Designing a minibinder for a YbjN domain-containing protein

How can a helical binder cover a surface where greasy and charged groups lie side by side? The site on this YbjN domain-containing protein from Oscillatoriophycideae consists mostly of strands, with hydrophobic side chains next to amides, acids and bases. Burying hydrocarbon is generally favorable, but a polar group stripped of water needs a new partner.

Target sequence: MAEAFDRLTIGMTEKILGYVSSSYKEIGNRTYVFVIDDVKVLLVNNGSSLQFRANFNGDHSLSKANEWNETKRFTRCYVESDGSIVLEADYSFDGGFTIENLVNFLEIFKVSLQTFCSEVL

Starting binder, 73 residues: NVSLSDLRKSIRRLFRGDPEGFREFLLSMVEAAKRQKDVEDPKVRAGLRETRELIDAGDYDGALNVIVDVIFN

Computed backbone of the complex, before any changes:
């Protein structure tokens, strides 16, 4: 019923972002910034997959990051050597996708990000 | 709250170990800025020129700082 695609176009990306964010901007080749609750999130399309990524400067807890990964589905996080923490999720285009699949993926990331801000940050 | 510093760091990490990819992305950021900003504004023109100069000099971190400011301010 829903049409399936194997390539994510600019038009599709902006349609998907419009469902979940009132503020988004193309910043470079196949890359957008969008905003969820004042958090800037990168959307990166490398041609074969879609990644969401949020970075938080500071000196973040390795044990809280580990607990997040141990207890939460759909995303992963990690603390970089400078203390920053990253929350990210990926979706492969292999096998095709529908617009609804990607909207659901983005909605899951949004909820995950909101929970992450509450429990880890 | 995510600052522009958080955003710049996130972009740098995408291209860790890939300076040629970073250069290409920075050039695409210049083109995105041209589509969105008033290129007749002297501050925008100066920022775009400085970004290009920094890219040409191989100072990609410096170029990123300038172009992000152009796009978001």
């Amino acid at each position: 019923m829903a049409e399936a695609f194997d390539r994510l176009t600019i038009g599709m990306t902006e349609k998907i972002l419009g469902y979940v964010s009132s503020s988004y901007k193309e910043i470079g080749n196949r890359t957008y910034v969008f905003v969820i609750d004042d958090v800037k999130v990168l959307l990166v399309n490398n041609g074969s997959s879609l990644q969401f990524r949020a970075n938080f400067n500071g000196d973040h807890s390795l044990s809280k990051a580990n607990e997040w990964n141990e207890t939460k589905r759909f995303t992963r996080c990690y603390v970089e050597s400078d203390g920053s923490i990253v929350l990210e999720a990926d979706y492969s285009f292999d096998g095709g996708f529908t617009i609804e699949n990607l909207v659901n993926f983005l909605e899951i990331f949004k909820v995950s990000l909101q929970t992450f801000c509450s429990e880890v940050l | 709250n995510v600052s522009l510093s958080d955003l710049r760091k996130s972009i740098r990490r995408l291209f860790r170990g890939d300076p040629e990819g970073f250069r290409e992305f920075l050039l695409s950021m210049v083109e995105a800025a041209k589509r969105q900003k008033d290129v007749e504004d002297p501050k925008v023109r100066a920022g775009l020129r400085e970004t290009r100069e920094l890219i040409d000099a191989g100072d990609y971190d410096g170029a990123l700082n300038v172009i992000v400011d152009v796009i978001f301010n």

Every structure here is computed, and every verdict on binding comes from a prediction of the interface, not a measurement. Each variant is made from the reference, the best design so far, and compared with it. Edits always refer to binder residues.

1. Problem: K34, in the binder's second helix, has no steady contact with the target. What does reversing its charge with K34E do? Solution: Predicted binding is essentially unchanged, and the starting design remains the reference. E34 finds no lasting partner either, which probably explains why its charge matters little.

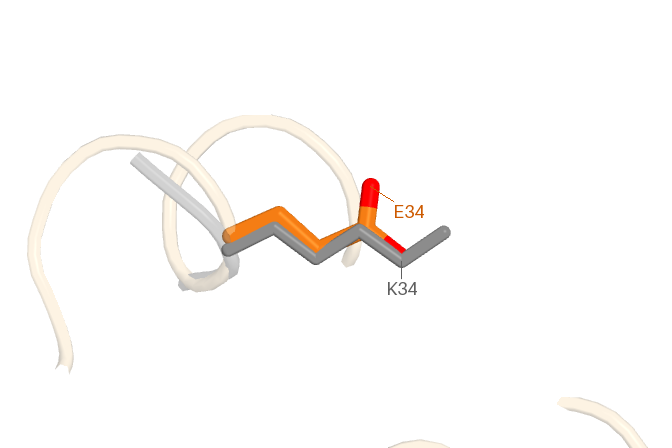
K34E, with the old side chain gray and the new one orange; target residues, blue in other close-ups, are too distant to be drawn. In every panel, a dashed line is a polar contact in that particular model; only those that persist from model to model count as bonds in the text.

2. Problem: S28, also in helix 2, rests against target G28 and N29 and hydrogen-bonds to the N29 backbone. How does S28H fare? Solution: It is a poorer predicted binder and is dropped. Histidine touches the same residues but loses the hydrogen bond, suggesting that a small hydroxyl suits this close approach better than a ring.

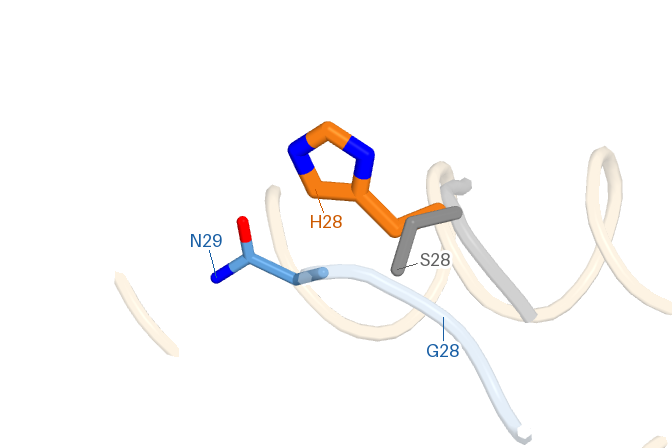
S28H beside target G28 and N29.

3. Problem: D6, in helix 1, lies against target N55, F56 and N57, hydrogen-bonding to both asparagines. What follows from lengthening it with D6E? Solution: Predicted binding stays about level, so D6 stays. Glutamate keeps the bond to the target's N57 backbone but loses those to the asparagine side chains. New bonds elsewhere, including one from binder R13 to target S84, may compensate.

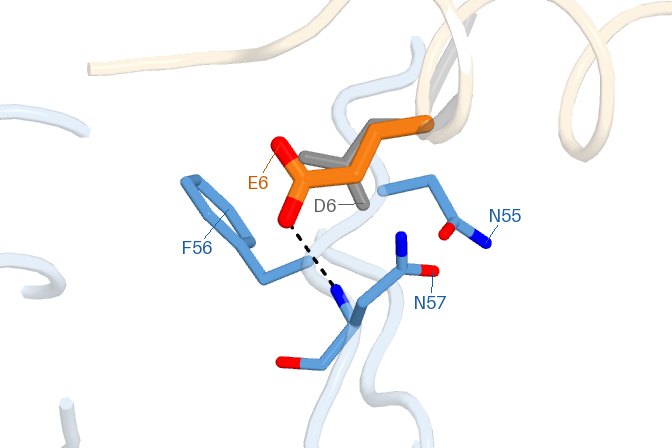
D6E with target N55, F56 and N57.

4. Problem: R13, in helix 1, forms salt bridges with target E80 and D82 and a hydrogen bond with N55. What happens with R13E? Solution: Predicted binding is about the same, and the reference stands. E13 gives up those bonds and sits against the like-charged target E80. The contacts do not explain why this is tolerated.

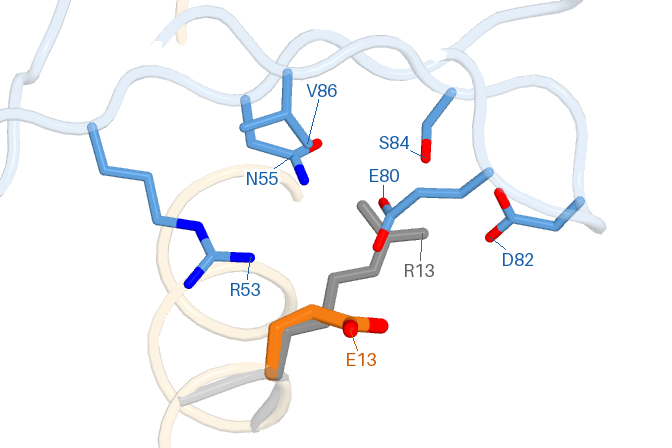
R13E among target residues including N55, E80 and D82.

5. Problem: I11, in helix 1, nestles against target I27 and L42, while binder R13 pairs with target E80 and D82. What is the effect of I11F/R13I? Solution: The pair is predicted to destabilize the complex severely and is discarded. The binder cannot be placed reliably, so there are no new contacts to read. Crowding by phenylalanine or a hydrophobic residue among polar groups could be responsible, but the variant does not separate them.

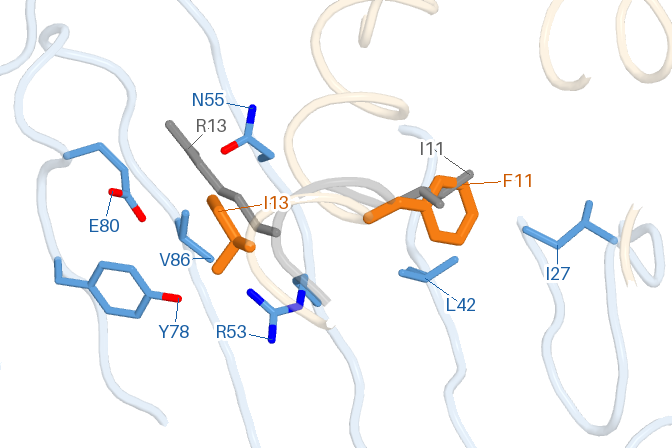
I11F/R13I with target residues including I27, L42, R53 and E80.

6. Problem: F72, in helix 4, touches target K25, I27, V33 and K40. Does adding a hydroxyl with F72Y matter? Solution: Expected affinity hardly moves, and F72 is retained. Tyrosine loses contact with target I27 and V33 but still lies against the lysines, which may be enough for an aromatic ring here.

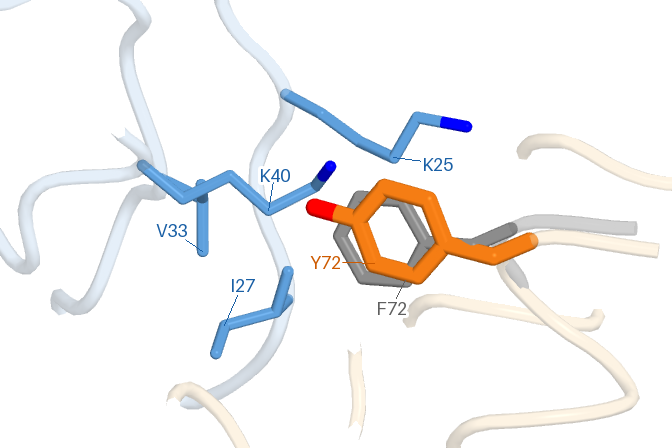
F72Y with target K25, I27, V33 and K40.

7. Problem: Binder D6 bonds to target N55 and N57, and binder R13 to target N55, E80 and D82. What does D6N/R13K bring? Solution: Predicted binding is unchanged overall, and neither edit is kept. N6 bonds to the backbones and side chains of both target asparagines, while K13 keeps only the salt bridge to E80. The effects may each be small, or they may cancel.

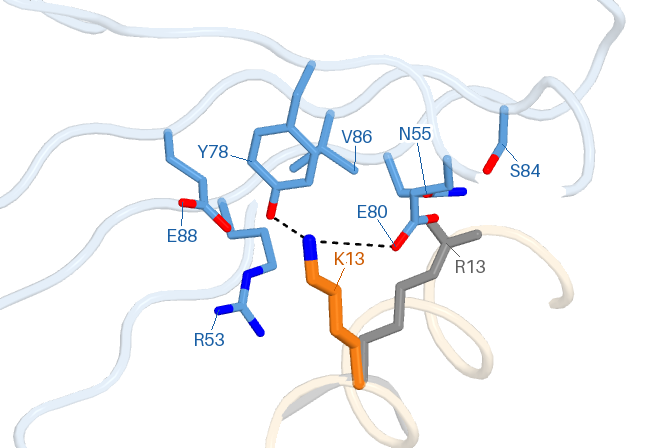
R13K with target residues including R53, N55 and E80.

8. Problem: Binder D6 and R13 still face those target asparagines and acids. How does D6N/R13H compare? Solution: It is expected to enhance affinity and becomes the reference. H13 hydrogen-bonds to target R53 and E80 and lies against Y78, while binder N6 holds target N57. Binder S3 and S10 gain bonds to target K40 and N55, respectively, as binder V2 loses its contacts. Only position 13 differs from the previous variant, so histidine makes the difference, at least alongside N6. Its compact ring can both donate and accept hydrogen bonds, which plausibly suits this patch of mixed charge.

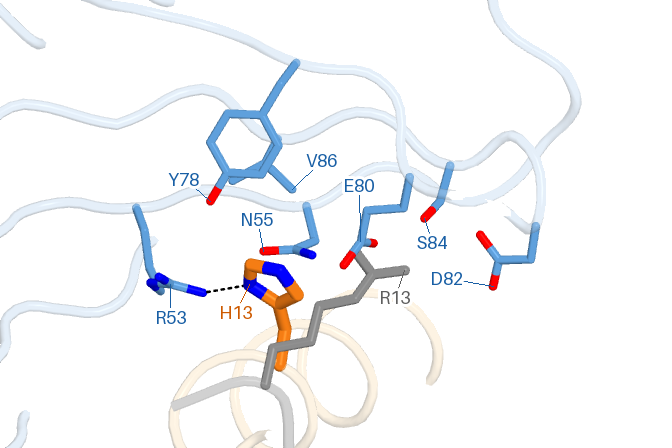
R13H with target residues including R53, Y78 and E80.

9. Problem: Binder S5 and N6 both hydrogen-bond to target N57. What comes of making both acidic with S5D/N6D? Solution: Predicted binding is reduced, so S5 and N6 remain. D5 only grazes target N57, although D6 still bonds to it, and binder S10 loses contacts with target L42 and N55. Adjacent carboxylates may be costly to pull out of water, but neither edit can be blamed alone.

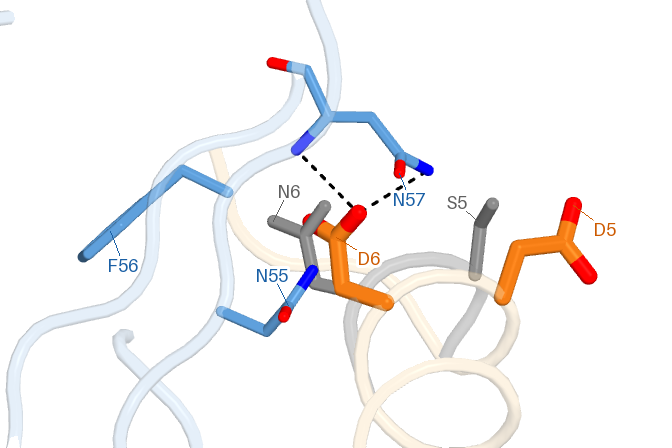
S5D/N6D beside target N55, F56 and N57.

10. Problem: In helix 2, A32 touches target I27 and R35 forms a salt bridge with target E26. What does A32G/R35Q do? Solution: This variant is predicted to diminish binding and is set aside. Neither new residue keeps steady contact with the target. Lost packing, lost charge pairing and glycine's tendency to loosen helices could all contribute.

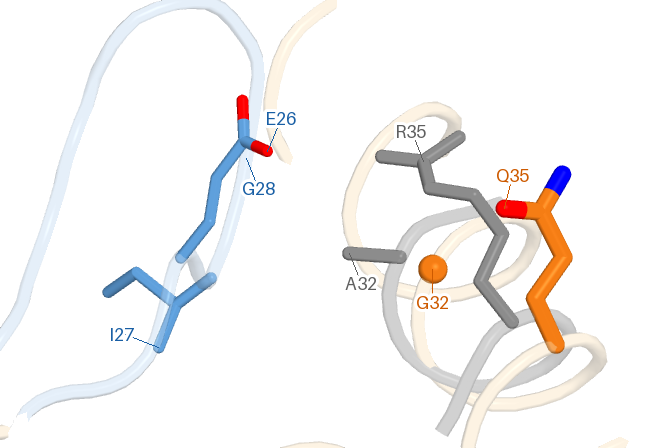
A32G/R35Q with target E26, I27 and G28.

11. Problem: L4, early in helix 1, leans on target K40. How does the smaller, polar L4S perform? Solution: The edit is expected to reduce affinity, and L4 stays. The start of the helix rearranges: S4 makes a backbone bond with target N57, while binder S3 loses its bond to target K40 and binder S5 its bond to target N57. Leucine may help hold this segment in register.

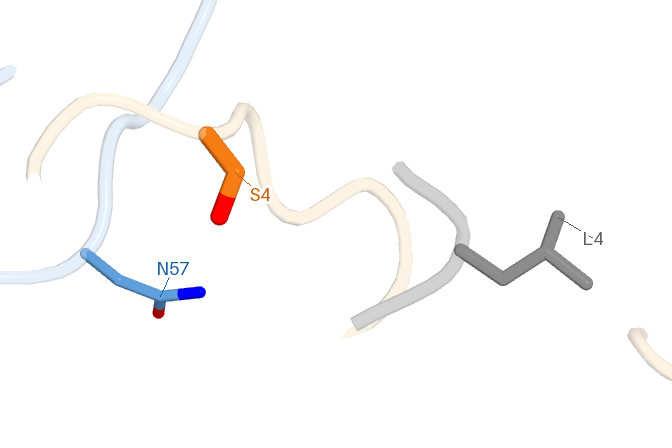
L4S near target N57, with the old binder laid onto the new pose.

12. Problem: S10, in helix 1, touches target L42 and hydrogen-bonds to target N55. What changes with S10N? Solution: Predicted binding is much as before, so the edit is not adopted. Asparagine keeps both neighbors but bonds to the side chain and backbone of target R53 instead, apparently an even trade.

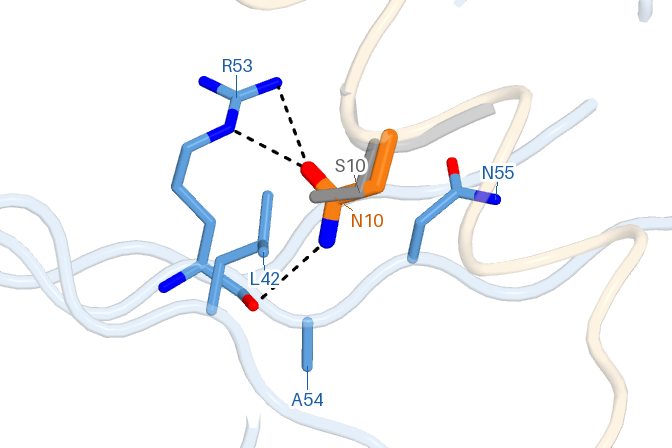
S10N with target L42, R53, A54 and N55.

13. Problem: F25, in helix 2, covers target I27, G28 and T31. What happens when F25Q replaces the ring with an amide? Solution: There is little change in predicted binding, and the reference keeps F25. Glutamine hydrogen-bonds to target N29 and the I27 backbone. These bonds may offset the lost packing and the loss of binder S28's bond to target N29.

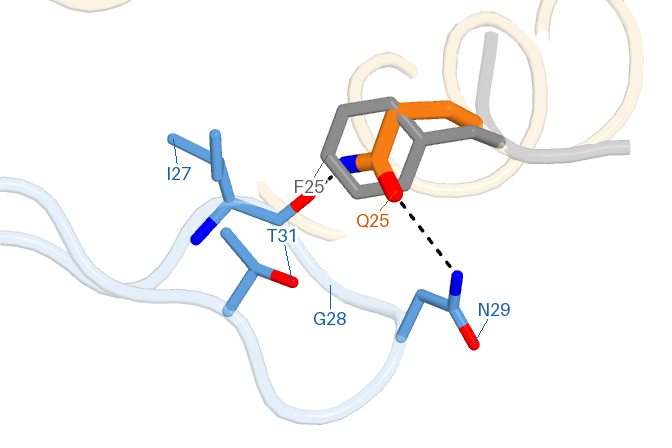
F25Q with target I27, G28, N29 and T31.

14. Problem: Binder I11 touches target I27 and L42, and binder M29 reaches that same I27 from helix 2. What is the result of I11V/M29F? Solution: The variant is a poorer predicted binder and is not kept. F29 still meets target I27, but V11 reaches only L42, and binder I71 loses its backbone bond to target K25. Shrinking one side chain while enlarging the other may spoil their joint fit, though either edit could dominate.

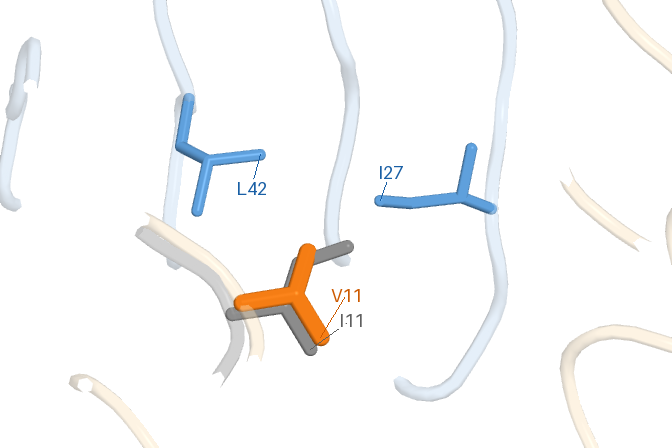
I11V with target I27 and L42.

15. Problem: Binder M29 lies against target I27. What does M29P do on its own? Solution: Predicted binding is sharply reduced, and M29 stays. No dependable model of the complex emerges. Proline lacks the backbone NH that a helix uses for hydrogen bonding, so distortion of helix 2 is a likely cause.

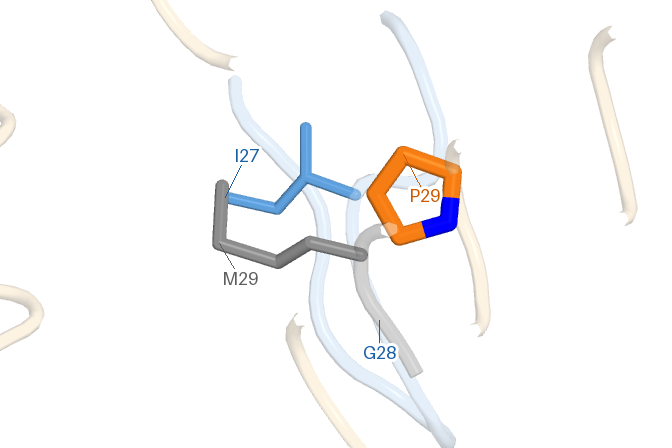
M29P with target I27 and G28.

16. Problem: K9, in helix 1, touches target N55 and forms a salt bridge with target D82. How does K9S fare? Solution: It is predicted to stabilize the complex and becomes the reference. S9 hydrogen-bonds to target N57. The backbones of binder S5 and N6 gain bonds to target N57 and N55, and binder S10 takes over from H13 in bonding to target R53. A short side chain may let the helix settle against the target, outweighing the lost salt bridge.

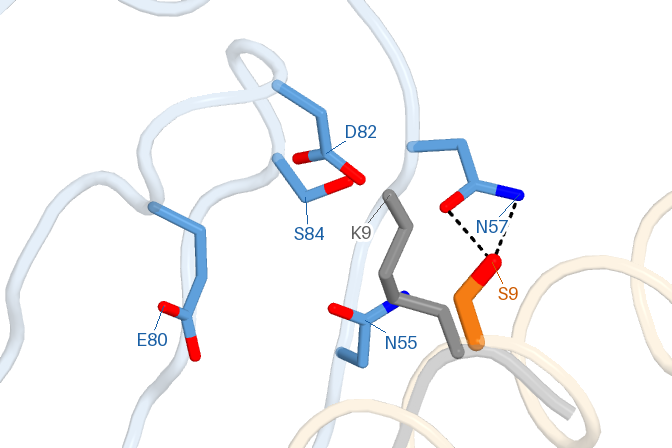
K9S with target residues including N55, N57 and D82.

The best design overall carries D6N/K9S/R13H and is a far better predicted binder than the starting design.

Final sequence: NVSLSNLRSSIRHLFRGDPEGFREFLLSMVEAAKRQKDVEDPKVRAGLRETRELIDAGDYDGALNVIVDVIFN

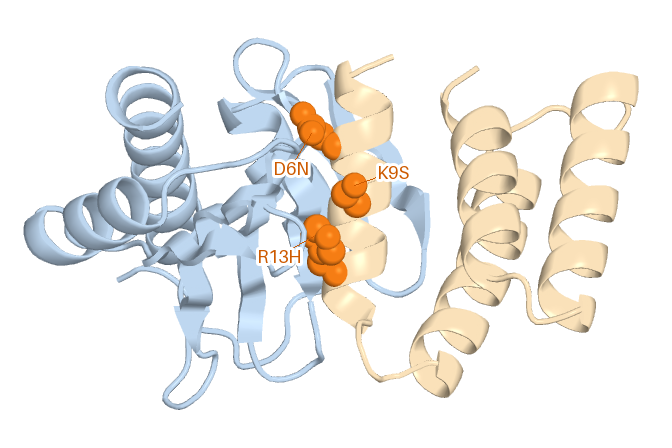
The final complex, with the target pale blue, the binder pale orange and the side chains changed by D6N/K9S/R13H as orange spheres.

What does this target want from a binder? Along its polar stretch, the predictions favor compact, neutral hydrogen-bonding side chains on helix 1. Binder S5, N6 and S9 gather around target N57, binder S10 meets target R53, and binder H13 ends up against target E80, bonded to N55 and D82. Salt bridges from binder positions 9 and 13 appear dispensable, while binder R16 and R35 retain theirs to target E80 and E26.

Over target I27, V33 and L42, the favored design keeps hydrophobic binder L7, I11, M29, A32 and F72, flanked by L4 against target K40 and a small S28 bonded to the target's N29 backbone. There is latitude in the binder for asparagine at 10, glutamine at 25 and tyrosine at 72.

The predictions argue most strongly against proline within helix 2 and the I11F/R13I pair. They also disfavor S28H and L4S and, as combinations, S5D/N6D, A32G/R35Q and I11V/M29F.